# Exploring a minibinder against a DUF493 protein

The target is a DUF493 domain-containing protein from Pseudomonadota.

Target sequence: MVGPPSPLSFPTDYPVKVVGRPEDGFRARVHSIVLRHAPALDAERVTERPSANGKYVSISYVLVAESRAQIEALIAELQACDGVMMLL

Starting binder: ENFFFFFLFFKMDDDLYDFLSDFTLEFLDYGDSSSDTEEAFLEFLARILADGKKKKQFKEFLEYLKTLSDEEREELVSAFRRMIRKLSR

This is the structural model for those sequences.
Amino acid sequence: MVGPPSPLSFPTDYPVKVVGRPEDGFRARVHSIVLRHAPALDAERVTERPSANGKYVSISYVLVAESRAQIEALIAELQACDGVMMLL
Amino acid sequence: ENFFFFFLFFKMDDDLYDFLSDFTLEFLDYGDSSSDTEEAFLEFLARILADGKKKKQFKEFLEYLKTLSDEEREELVSAFRRMIRKLSR
């Protein structure tokens, strides 16, 4: 079976989308986590897309990943973040 | 456990990645307003298949799934199952 993805060359652009309910400071919590792991994040590389009924939001980040450990730490913290329904 | 899952999207075509994001948001809206998650998912799927553009994108997603290992596909399914459980109250 194929193991982990074939080699990532760092640095690399790494897209991530955080889907959740936009309530109780959700956006601020997610943004704070991403900035701690990727402090050089370009504000123009952050977009949002609400669901049709406005009950959910997808926050899209394109960050420059410097290492696998950085990505793993970021994903782990986002998975533990209150309000996150799905990470893509 | 889930870090392999997140590498699946790294090489995904941008249009397909956006489709999956939209699919997720639409599914959540449908499930949130329904008392029967399984029925909501079936109704949602019927809507995707009735829209020519969304149907084509869904077929492209199915082709992408064929490139994955069984383990990778299972991780994707597990992620959606976890999301669905979070809809349950």

All structures and binding effects here are model predictions, so experiments might show otherwise.

## Step 1: F6Y and L25H

With F6Y and L25H in place, predicted binding fell. In helix 2, the binder's Leu25 had nestled among target Arg49, Ser51, Tyr56, Val57 and Ser58. The more polar histidine reached Val19 but lost Tyr56 and Val57. In helix 1, Tyr6 traded a backbone hydrogen bond with target Tyr14 for packing against Leu8, Tyr14 and Ile71. The starting binder remained the parent sequence, the best design so far.

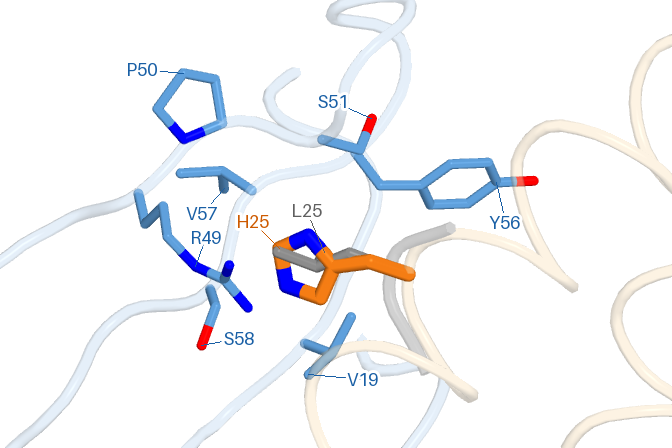
L25H near target Val19, Tyr56 and Val57, with the old side chain gray, the new one orange and the target's residues blue. These views use one predicted model apiece and draw its polar contacts as dashes; the description keeps to bonds found in a majority of the models.

## Step 2: Y17Q and L25R

Next came Y17Q and L25R, which badly hurt predicted binding and were dropped. The binder's Tyr17 had lain against target Pro15, Lys17 and Leu88, hydrogen-bonding to their backbone. The variant could not be placed reliably, though an arginine beside target Arg49 might have faced charge repulsion.

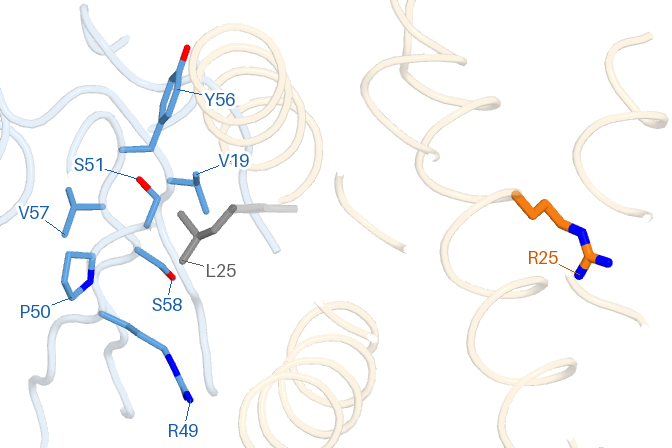
L25R near target Arg49 and Tyr56, with the variant laid onto the earlier design's pose.

## Step 3: L25A and D32E

L25A and D32E seemed to diminish predicted affinity sharply and were rejected. The binder's Ala25 only grazed target Val19, Ser51 and Tyr56, probably leaving the leucine's space underfilled. In the following loop, Glu32 kept the aspartate's salt bridge to target Arg21 but lost the one to Lys55.

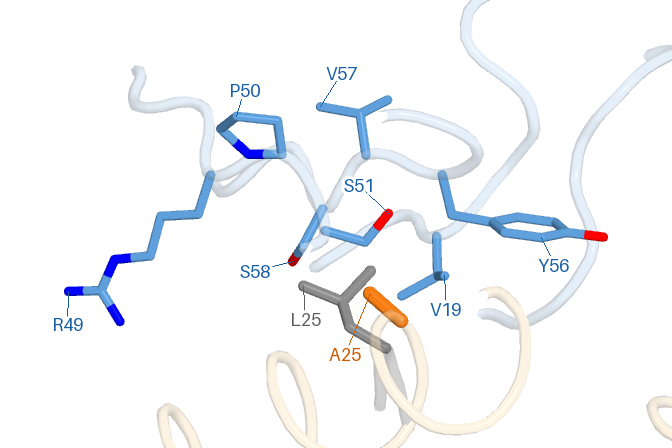
L25A near target Val19, Ser51 and Tyr56.

## Step 4: F6L, Y17L and L28V

Applied to the parent sequence, F6L, Y17L and L28V strongly disfavored modelled binding and were discarded. The binder's Leu17 retained the tyrosine's packing partners but not its hydrogen bonds, Val28 lost target Met85, and Leu6 merely brushed target Leu87. The binder shifted, and its Phe3, Phe9 and Phe10 also lost contacts.

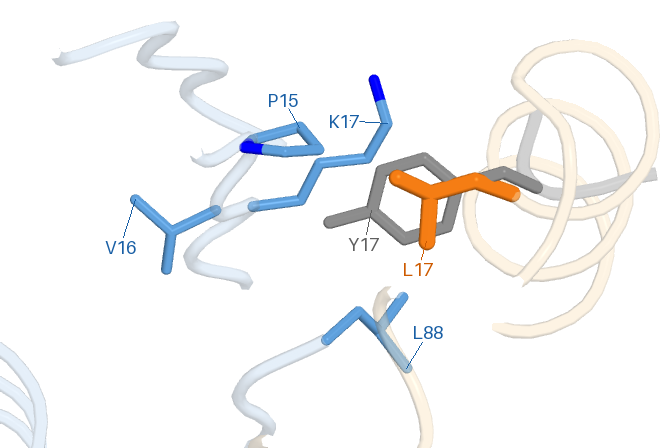
Y17L beside target Pro15, Lys17 and Leu88.

## Step 5: F4Y, D29M and F80L

Carrying F4Y, D29M and F80L, the binder was predicted to bind far worse, so none was kept. Its Asp29 had hydrogen-bonded to the target loop from Ser51 to Asn53, a role methionine suits poorly. Its Phe80 had touched target Met86, while Phe4 had no lasting contact. Without a dependable pose, the cause stayed uncertain.

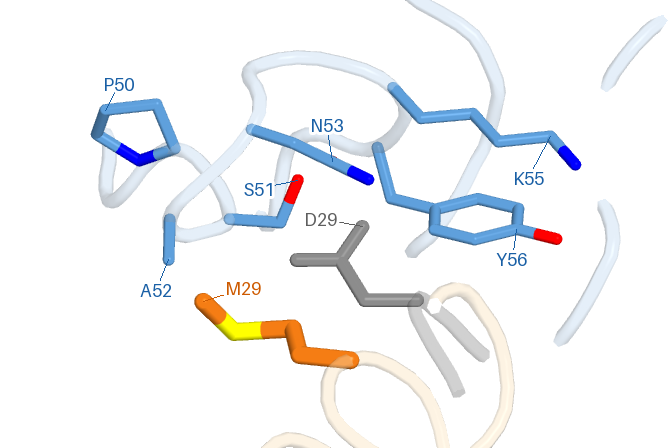
D29M at target Ser51, Ala52 and Asn53.

## Step 6: F5R, Y17V and L28A

For the F5R, Y17V and L28A variant, predicted affinity declined, and the parent sequence stood. The binder's Arg5 lost target Leu87, Val17 touched only Lys17, and Ala28 kept Tyr56 but lost Met85. Reduced hydrophobic coverage was a plausible cause.

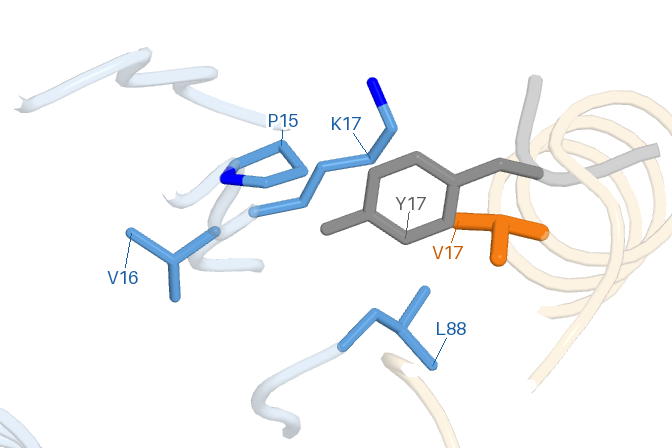
Y17V near target Pro15, Lys17 and Leu88.

## Step 7: F10M and R89Q

With F10M and R89Q in place, predicted binding rose. In helix 1, the binder's Met10 preserved the phenylalanine's contacts with target Leu8 and Tyr14 and added Pro15, perhaps because a flexible chain fitted this nonpolar patch better. Neither residue at binder position 89 steadily touched the target, although removing a charge could have mattered. Both replacements entered the parent sequence.

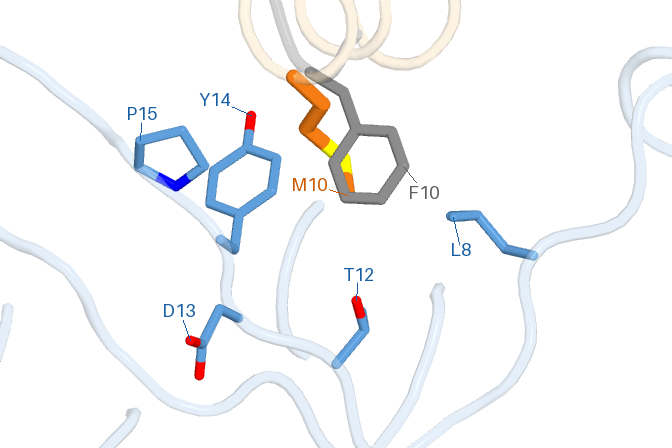
F10M beside target Leu8, Tyr14 and Pro15.

## Step 8: F4R and L28F

Next came F4R and L28F, which left predicted binding about the same and were not adopted. The binder's Phe28 added target Val19 to Tyr56 and Met85, suggesting room for a larger hydrophobe. Losses at binder Phe3, Leu20 and Ala79 may have offset this. Arg4, like the phenylalanine before it, made no stable contact.

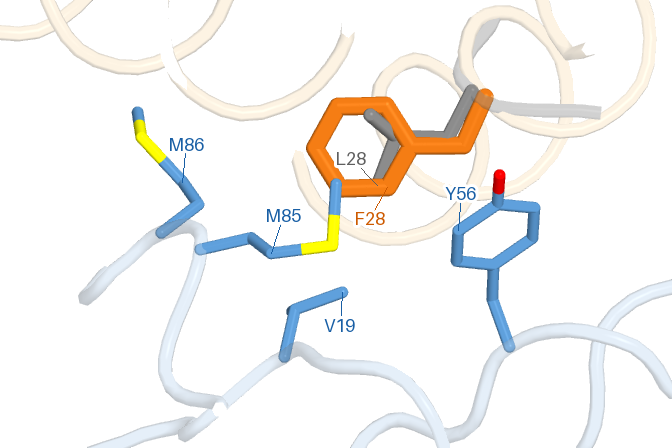
L28F among target Val19, Tyr56 and Met85.

## Step 9: N2H, F6H and A79F

N2H, F6H and A79F seemed to enhance predicted affinity. The binder's Phe6 had rested against target Tyr14 and Ile75. His6 kept both, added Val16 and Leu88, and hydrogen-bonded to Tyr14 and the Leu88 backbone, so a polar ring appeared to suit this mixed site.

The binder's His2 hydrogen-bonded to target Gln79, where asparagine had made no lasting contact. In helix 5, Phe79 extended alanine's reach from target Met86 to Leu88. All three joined the parent sequence, with their individual contributions unresolved.

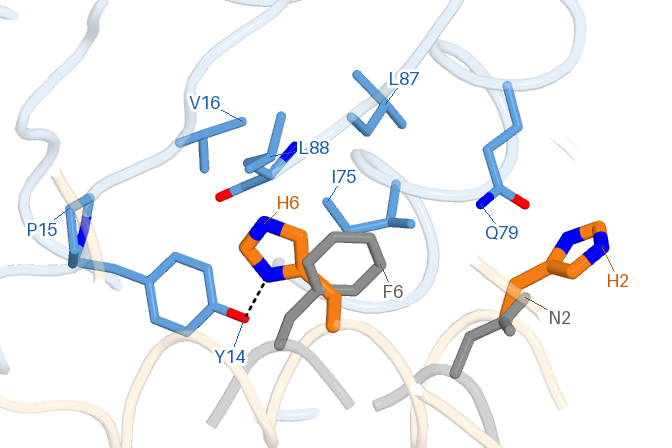
F6H and N2H near target Tyr14, Ile75, Gln79 and Leu88.

## Step 10: H2D and E26M

Applied to the parent sequence, H2D and E26M strongly disfavored computed binding and were rejected. The binder's Asp2 still bonded to target Gln79, but Met26 gave up glutamate's contact with target Ser51 and hydrogen bond to the Ala52 backbone. Binder Asp29 also exchanged bonds to target Asn53 and Lys55 for one to Ala52, so a disturbed loop network may have contributed.

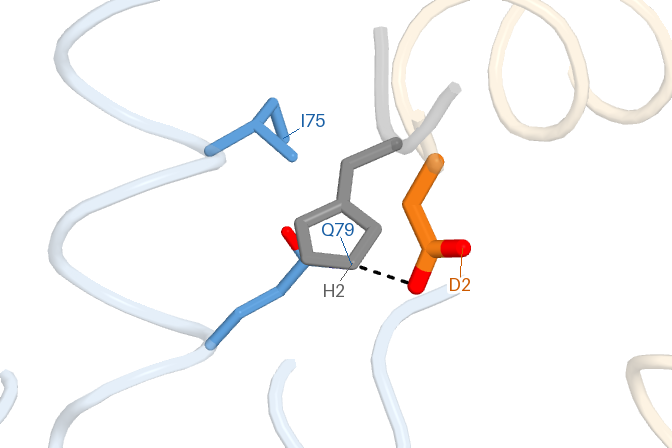
H2D beside target Ile75 and Gln79.

## Step 11: L25D and L28F

With L25D and L28F, the binder was expected to bind far worse, and neither was retained. Its Asp25 formed a salt bridge with target Lys17 and a hydrogen bond with Ser58, but abandoned Ser51, Tyr56 and Val57 as the pose shifted. Phe28 added target Val19 and Met86. Since L28F had appeared tolerable in step 8, aspartate was the likelier cause.

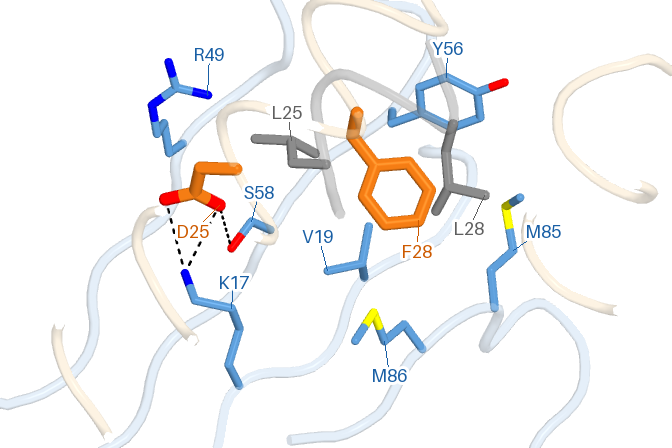
L25D and L28F near target Lys17, Tyr56, Ser58 and Met86.

## Step 12: Y17V and L87A

For the Y17V and L87A variant, predicted affinity declined steeply, leaving the parent sequence unchanged. The binder's Val17 lost target Pro15 and Leu88. In helix 5, its Ala87 lost leucine's light contacts with target Arg21, Tyr56 and Met85. Both smaller side chains may have left gaps.

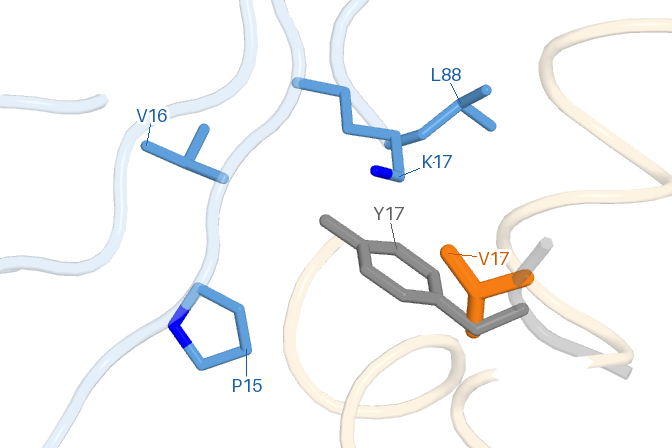
Y17V near target Pro15, Lys17 and Leu88.

## Step 13: F5V and L87V

With F5V and L87V in place, predicted binding fell sharply, and both were dropped. The binder's Phe5 and Leu87 had only skimmed the target, and neither valine held a contact. Such small losses hardly explained the result, though valine's low helix propensity might have contributed.

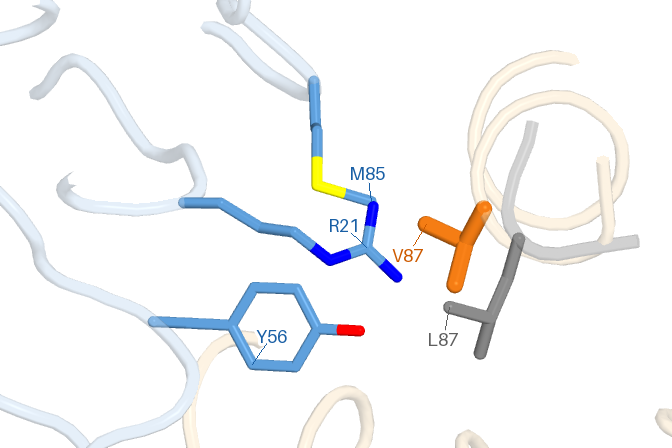
L87V near target Arg21, Tyr56 and Met85.

## Step 14: L25D, S33E and S78A

Next came L25D, S33E and S78A, which badly hurt predicted binding and were discarded. The binder's Asp25 again paired with target Lys17, and the binder moved, its His6 and Phe7 losing packing against target Tyr14. Loop residue Glu33 newly touched target Ala52, while binder position 78 stayed out of contact.

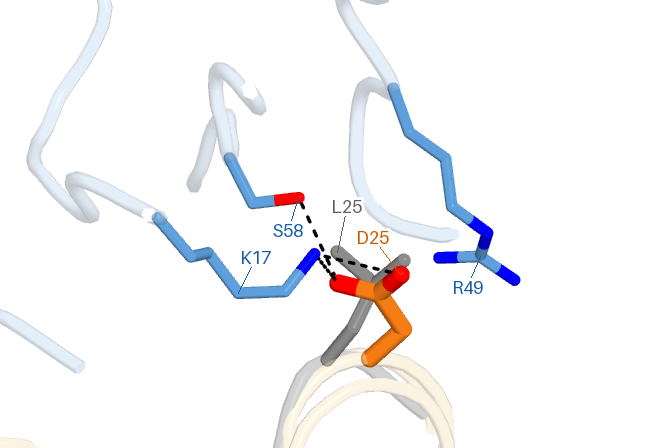
L25D near target Lys17, Arg49 and Ser58, with the old binder laid onto the new pose.

## Step 15: L25D and S33E

L25D and S33E seemed to diminish predicted affinity greatly and were also rejected. The binder's Asp25 and Glu33 repeated their contacts from step 14, and the pose again shifted. S78A was therefore unnecessary for a large decline.

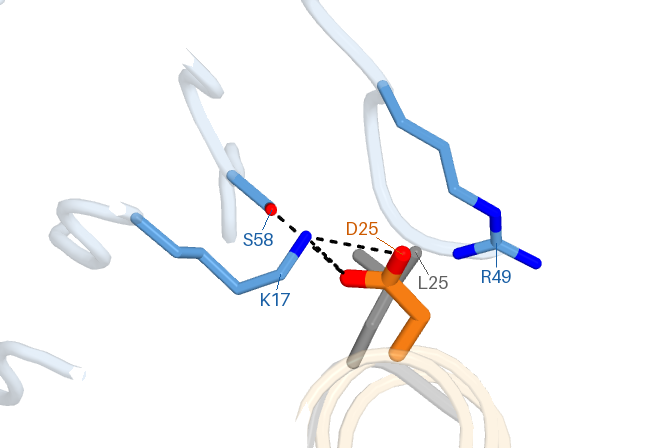
L25D beside target Lys17, Arg49 and Ser58, with the old binder overlaid on the new pose.

## Step 16: F9L, K11R and L25D

Applied to the parent sequence, F9L, K11R and L25D strongly disfavored modelled binding and were not kept. The binder's Leu9 still touched target Leu88, while Arg11 left target Pro5 and grazed Pro7. Asp25 again bridged to target Lys17, and in the shifted pose binder His6 lost its hydrogen bonds to target Tyr14 and Leu88.

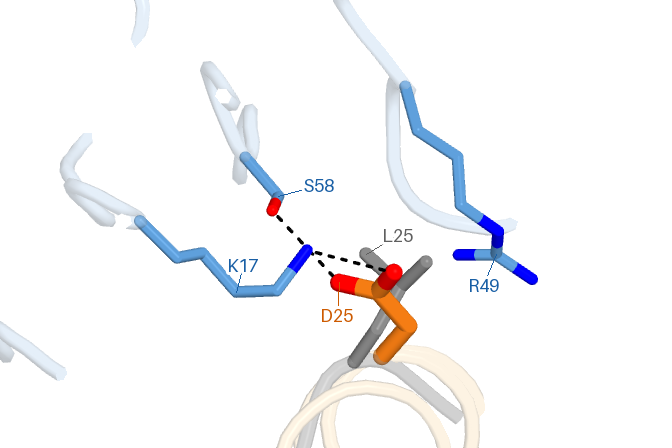
L25D near target Lys17, Arg49 and Ser58, with the old binder superimposed on the new pose.

## Step 17: F9L, K11R and Y17R

Carrying F9L, K11R and Y17R, the binder was predicted to bind about as well, so the parent sequence stood. Its Leu9 kept target Leu88, Arg11 lost target Pro5, and Arg17 only brushed target Pro15. The contacts did not explain why losing the tyrosine's interactions was tolerated. The comparison did point to L25D as the main liability in step 16.

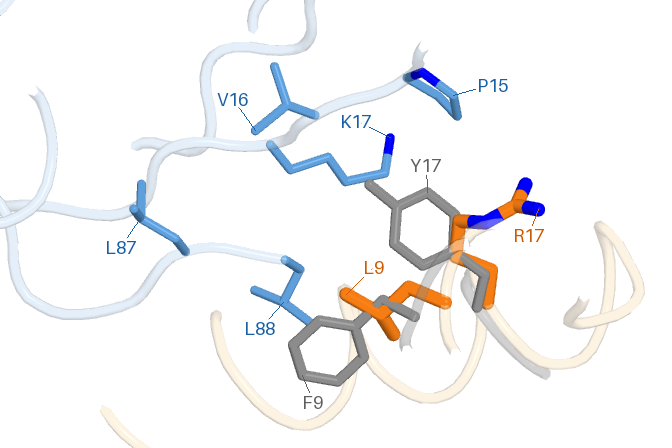
Y17R and F9L near target Pro15, Lys17 and Leu88.

## Step 18: D13S, Y17R and L25D

For the D13S, Y17R and L25D variant, predicted affinity declined steeply, and it was rejected. Binder position 13, in a loop, stayed out of contact, and Arg17 again grazed target Pro15. Asp25 made its familiar salt bridge as the pose shifted, apparently a poor exchange for leucine's packing.

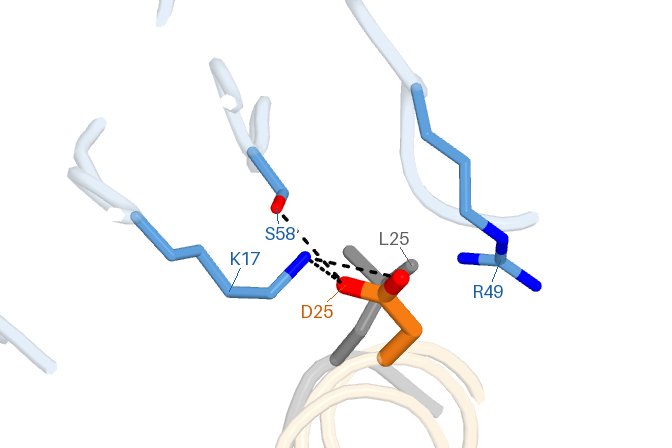
L25D by target Lys17, Arg49 and Ser58, with the old binder laid onto the new pose.

## What this target wants from a binder

The best design came from step 9 and carried N2H, F6H, F10M, A79F and R89Q. It was predicted to bind far better than the starting binder, with a confidently modelled interface.

Final binder: EHFFFHFLFMKMDDDLYDFLSDFTLEFLDYGDSSSDTEEAFLEFLARILADGKKKKQFKEFLEYLKTLSDEEREELVSFFRRMIRKLSQ

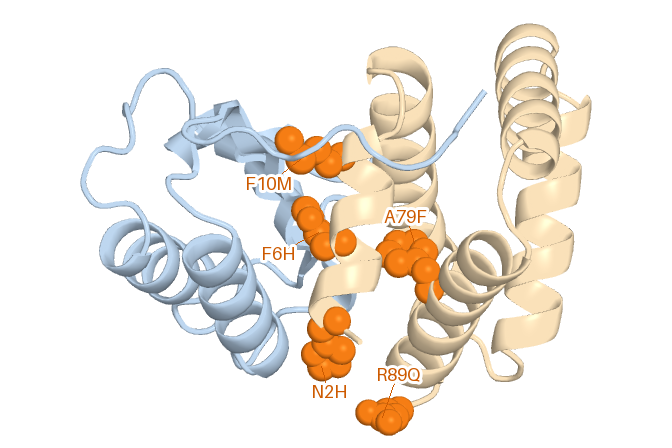
The final complex, with the target pale blue, the binder pale orange and the side chains that differ from the start as orange spheres.

The predictions favor leucine at binder position 25, against target Tyr56, Val57 and their neighbors. Every variant replacing it fared worse, even with a new salt bridge, although it was never changed alone. Nearby, they favor a sizeable hydrophobe at binder position 28, with Glu26, Asp29 and Asp32 offering polar partners to the target's Ser51 to Tyr56 stretch and Arg21.

Elsewhere, the favored combination has binder His2 bonding to target Gln79, His6 packing and bonding between Tyr14 and Leu88, Met10 against Leu8 and Tyr14, and Phe79 covering Met86 and Leu88. Tyrosine remains a reasonable choice at binder position 17, though arginine was tolerated in one combination.

The predictions argue against small, polar or charged residues at binder position 25 and, more tentatively, against shrinking positions 17, 28 and 87 to valine or alanine or placing methionine at 26 or 29.